# Varying a nanobody against Bacillus GTP pyrophosphokinase

The target was GTP pyrophosphokinase from Bacillus, possibly one domain of it: MTKEIVQIVKEEIKKAEGYPLLQKAIQIAFEAHEGQTDKGGNPYILHPLHVMNQLEMIDEKIVGVLHDTKEDAGLTDEFFRSEGFPERIIQGIDSVTRRHDETYMGFIKRSSKDKLGHKVKKEDILHNMDSSRIPVITEEHVSLQKRYQKGLDFLNQAEGMKLE

The starting nanobody, numbered sequentially like the target, was: DVQLVESGGGLVQPGGSLRLSCAASGFTSEVNSMGWFRQAPGKEREFIGAIIERNGVKFYAVSVKGRFTISRDNSKNTLYLQMNSLRPEDTAVYYCAAAKRLVGTKTPYDYWGQGTLVTVSS

Every structure and binding outcome here came from prediction, not measurement.

## Loops along the target's backbone

Trial 1, Arg54→Gln in the binder's CDR2 loop, was predicted to impair binding severely. The arginine had hydrogen-bonded to the backbone of target Ala32 and Glu34 and lain against His33 and Gln36. With glutamine, no reliable complex emerged. A shorter, neutral side chain probably could not reproduce those contacts.

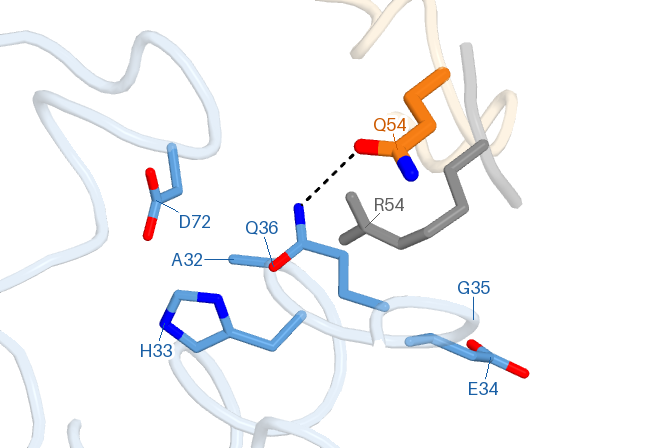
Arg54→Gln near target Ala32 to Gln36, with the old side chain gray, the new one orange and target residues blue. Here and below, any dashes link polar atoms that lie close in one sampled model; the text goes by what most predictions agree on, which may be fewer bonds.

Trial 2 combined Asn32→Tyr in CDR1 with Tyr109→Glu in CDR3, and computed binding went far down. Both original side chains had hydrogen-bonded to the target's backbone, Asn32 at Glu71 and Asp72, and Tyr109 at Gly74. The variant could not be placed with confidence, and the two mutations' effects could not be separated.

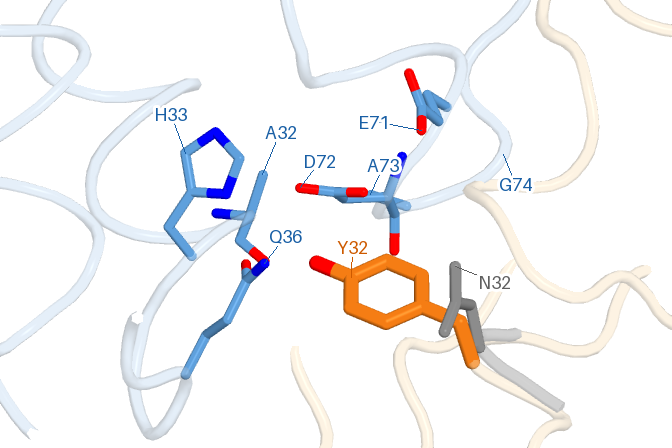
Asn32→Tyr, laid onto the earlier pose, near target Glu71, Asp72 and Ala73.

Trial 3, Val57→Arg in CDR2 with Val103→Ser in CDR3, was superior by the score. Valine 57 had simply rested against target Glu31; arginine kept that contact and added salt bridges to Glu31 and Glu34. Binder Phe59 also reached Glu31, while position 103 kept its backbone hydrogen bond to target His100. Charge pairing was a plausible explanation, though neither mutation was tested alone. This variant replaced the start as the incumbent, the design on which further trials were built and judged.

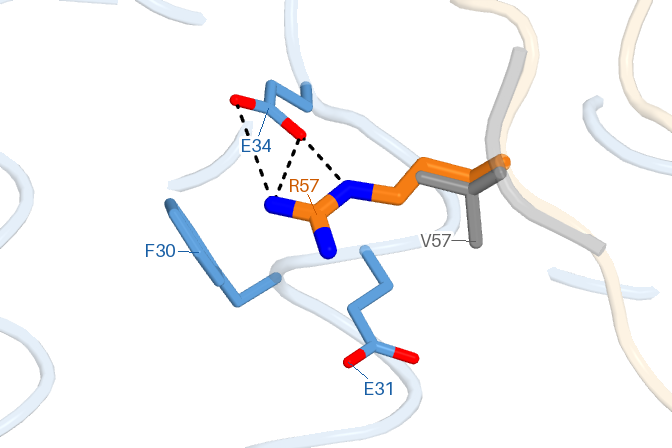
Val57→Arg beside target Phe30, Glu31 and Glu34.

In trial 4, Ile52→Ala in CDR2 had a strongly negative predicted effect. Isoleucine had nestled against target Ala32 and Ala73, and the variant had no dependable binding mode. A lone methyl group was probably too small to fill the space beside those alanines.

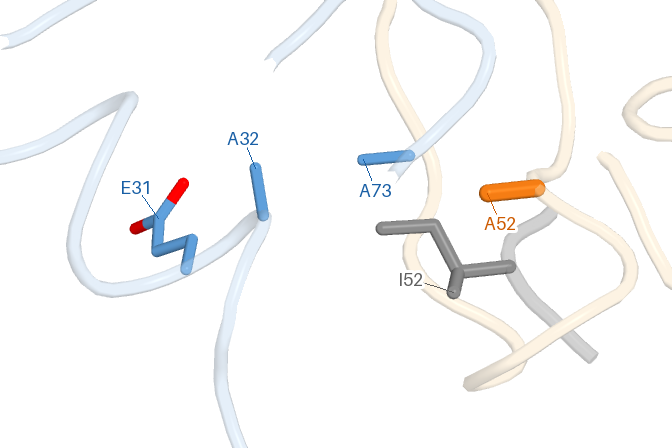
Ile52→Ala beside target Glu31, Ala32 and Ala73.

## CDR3 and its neighbouring loops

Trial 5, Arg101→Ser in CDR3, left computed binding about level. In the incumbent, the arginine only grazed target Glu71 and Asp72, so there may have been little to lose. Serine brushed Glu71, and a salt bridge appeared elsewhere between binder Lys65 and target Glu83. The mutation was not kept.

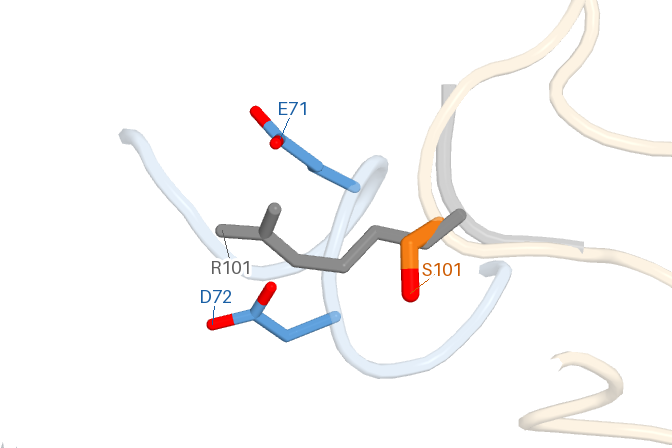
Arg101→Ser near target Glu71 and Asp72.

Trial 6, Lys106→Gly in the same loop, gave a poorer predicted binder. Lysine had leaned against target Asp94, whereas glycine only skimmed Asp77 and Asp94. Losing a positive side chain near these acidic residues may have mattered, as may glycine's extra flexibility.

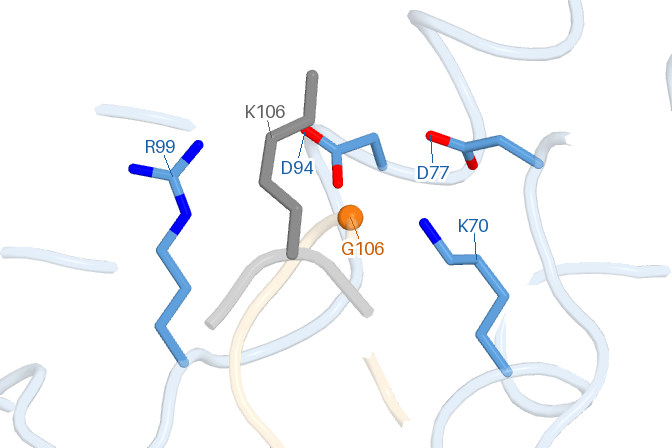
Lys106→Gly among target Lys70, Asp77, Asp94 and Arg99.

Trial 7 paired Ile52→Gly with Tyr109→Leu and was far inferior by the score, yielding no convincing complex. Glycine removed the side chain that had met target Ala32 and Ala73. Leucine lacked the hydroxyl with which tyrosine, lying against target Thr76, had bonded to the Gly74 backbone. Given trial 4, the loss at position 52 might have been enough by itself.

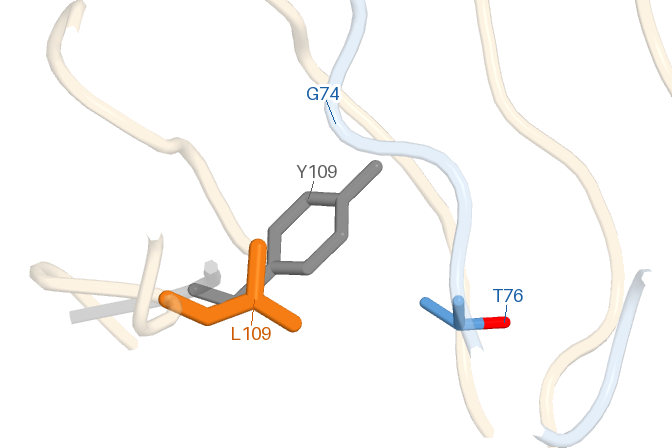
Tyr109→Leu, laid onto the earlier pose, beside target Gly74 and Thr76.

With Asn32→Asp in trial 8, computed binding went down sharply. Asparagine's hydrogen bonds to the backbone of target Glu71 and Asp72 gave way to a faint contact with Glu71, and binder Tyr109 lost its bond to target Gly74. Aspartate has nearly the same shape but cannot donate those hydrogen bonds, and its negative charge probably suited this acidic patch badly.

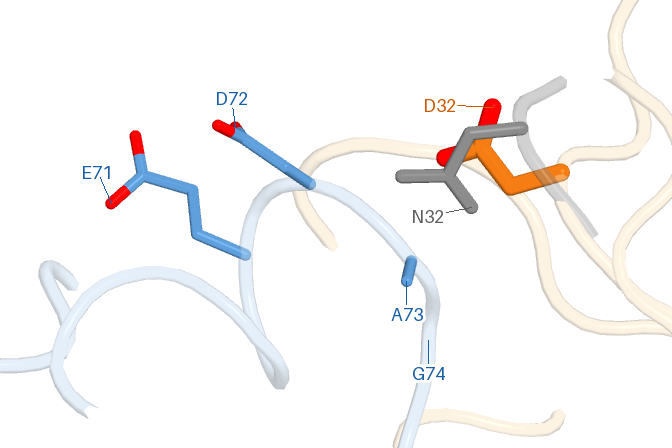
Asn32→Asp beside target Glu71 to Gly74.

Trial 9, Arg54→Lys with Tyr109→Val, produced a much poorer predicted binder whose position on the target was uncertain. Lysine preserved the charge but lacked arginine's flat, branched hydrogen-bonding group, which had engaged the backbone of target Ala32 and Glu34. Valine could not replace tyrosine's bond to target Gly74. Either loss could have been responsible.

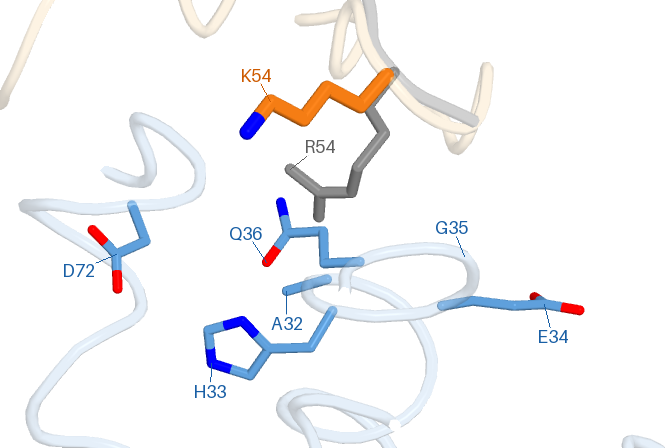
Arg54→Lys near target Ala32 to Gln36 and Asp72.

## Acidic side chains and a hydrophobic patch

Trial 10 introduced Arg57→Phe and Ser103→Asp, with a large negative predicted effect. Phenylalanine lay against target Glu31 and Ala32 but could form no salt bridges, and position 103 lost its backbone bond to target His100. The whole binder shifted: Arg101 now bonded to His100, while CDR1 lost hydrogen bonds to target Glu71 and Ala73, and framework Phe47 left target Phe79. Making the binder more negative against an acidic surface may have contributed.

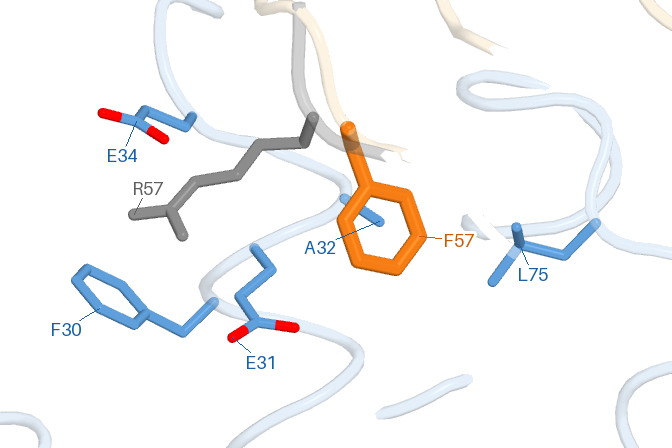
Arg57→Phe near target Glu31, Ala32 and Glu34.

Trial 11, Arg101→Tyr with Pro108→Met in CDR3, was predicted to impair binding greatly. Tyrosine found no lasting contact in place of arginine's marginal ones. Proline had sat against target Gly74, whereas methionine met Lys70 and Thr76, and binder Ser33 lost its bond to target Ala73. Proline's rigidity may have helped shape the loop, but the pairing left that open.

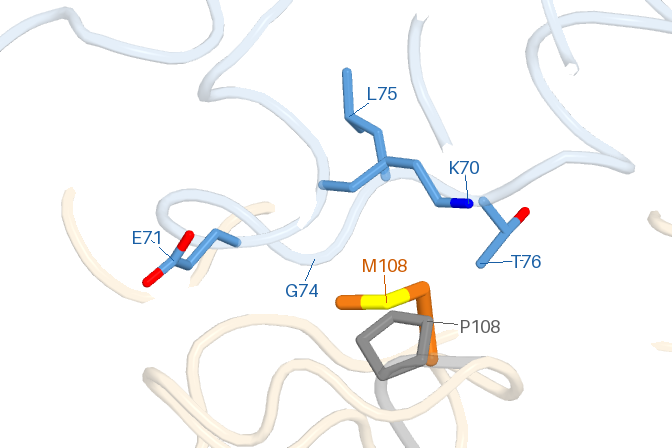
Pro108→Met among target Lys70, Gly74 and Thr76.

In trial 12, Phe59→Glu in CDR2 together with Arg101→Tyr was markedly inferior by the score. No trustworthy arrangement of the two proteins was found. Phenylalanine had covered a largely hydrophobic patch of target Ile28, Ala32, Leu75 and Phe79, and had touched Glu31. Putting a carboxylate there seemed the likelier problem, although Arg101→Tyr was never tried alone.

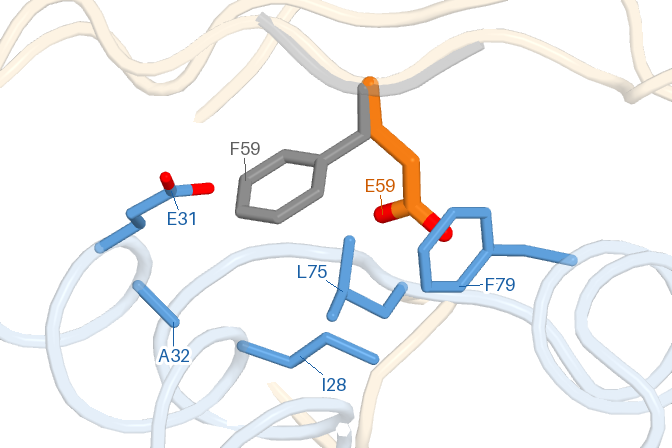
Phe59→Glu, laid onto the earlier pose, among target Ile28, Glu31, Ala32, Leu75 and Phe79.

Trial 13 combined Arg57→Val with Lys106→Gly, and computed binding went down. Valine still touched target Glu31 but gave up the salt bridges, and glycine made only glancing contacts around target Asp94. Binder Lys65 gained a salt bridge to target Glu83. Because Lys106→Gly had been unfavorable alone, this result did not establish how much Arg57 contributed.

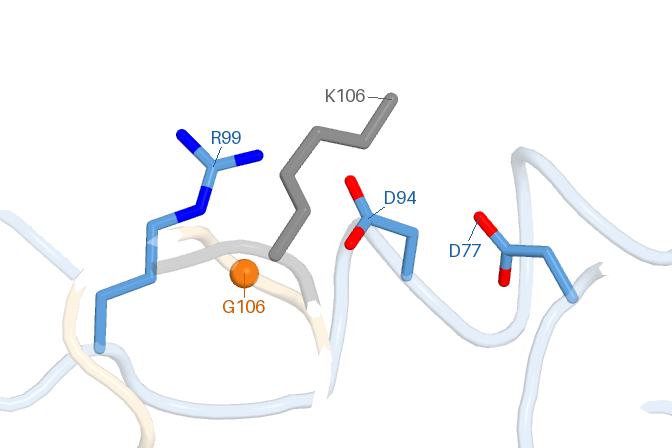
Lys106→Gly near target Asp77, Asp94 and Arg99.

## Around target Ala73 and Gly74

Trial 14, Ser33→Ala in CDR1, was predicted to improve binding. Serine had hydrogen-bonded to the backbone of target Ala73, while alanine made only light contact with Ala73 and Gly74. Binder Phe59 also lost touch with target Ile28. These contacts did not explain the gain. The variant became the incumbent.

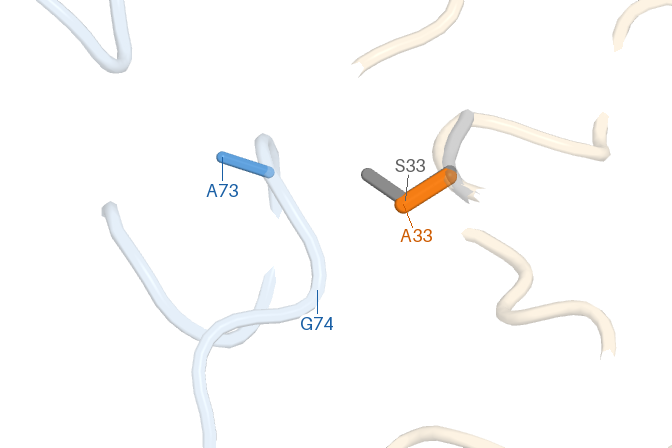
Ser33→Ala beside target Ala73 and Gly74.

Trial 15, Ile52→Val, gave a better predicted binder and was carried forward. Isoleucine had touched target Ala32 and Ala73; valine, one carbon smaller, retained the Ala73 contact. Taken with the alanine and glycine variants, this suggested a snug space that needed a branched hydrophobic side chain but accommodated valine more comfortably.

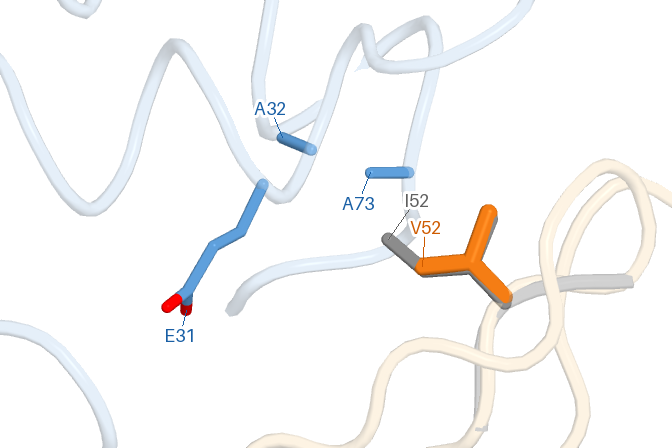
Ile52→Val beside target Glu31, Ala32 and Ala73.

In trial 16, the predicted effect of Ala99→Gln with Tyr109→His in CDR3 was negative. Glutamine pressed against target Gly74, which alanine had scarcely reached, but histidine kept none of tyrosine's contacts with Gly74 and Thr76. The binder's framework gained contacts with target Glu78, including a salt bridge from Arg45, and lost others with Thr76 and Ser82. The new contacts apparently did not offset the losses, and the incumbent stayed.

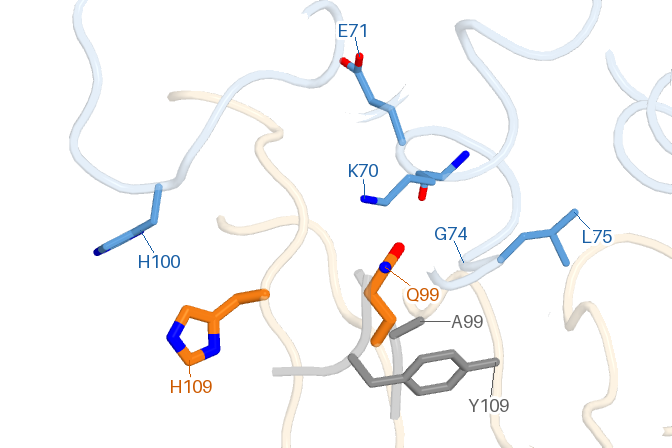
Tyr109→His and Ala99→Gln, with the old binder laid onto the new pose, near target Lys70, Gly74 and Leu75.

## The whole interface

The best design overall came from trial 15 and carried Ser33→Ala, Ile52→Val, Val57→Arg and Val103→Ser. It was a far better predicted binder than the start, with a confidently modelled interface.

Its sequence was: DVQLVESGGGLVQPGGSLRLSCAASGFTSEVNAMGWFRQAPGKEREFIGAIVERNGRKFYAVSVKGRFTISRDNSKNTLYLQMNSLRPEDTAVYYCAAAKRLSGTKTPYDYWGQGTLVTVSS

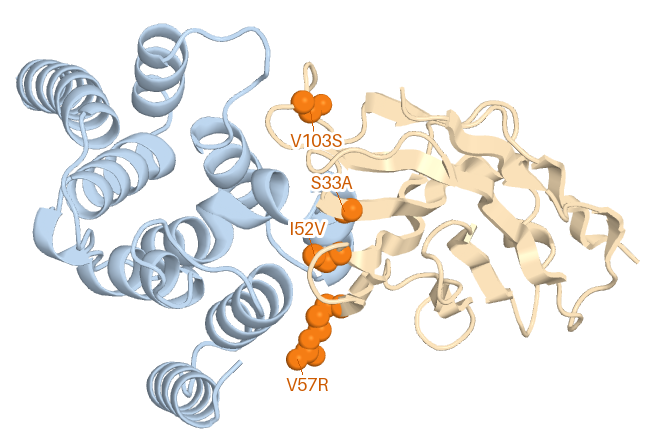
The final complex, with the target pale blue, the binder pale orange and side chains that differ from the start as orange spheres.

The predictions favored a binder that offered hydrogen bonds to the target's backbone. Binder Arg54, at target Ala32 and Glu34, and binder Asn32, at target Glu71, had the clearest support from single mutations. Tyr109, at target Gly74, fitted the same pattern, but was only ever changed alongside another residue.

They also favored well-fitted nonpolar side chains on the binder: valine at 52, alanine at 33 and, on the weaker evidence of paired mutations, phenylalanine at 59 and proline at 108. Facing the target's acidic residues, the preferred designs carried Lys106 and Arg57, the latter introduced together with Ser103. Arg101 appeared less critical, since serine was tolerated there, although it formed salt bridges to target Glu71 and Asp72 in the final model.

By these predictions, the changes to avoid were shrinking position 52 below valine, stripping the side chain from position 106 and replacing the hydrogen-bond donors at 32, 54 or 109. Added negative charge also looked risky: every variant that introduced an acidic residue at this interface was a much poorer predicted binder.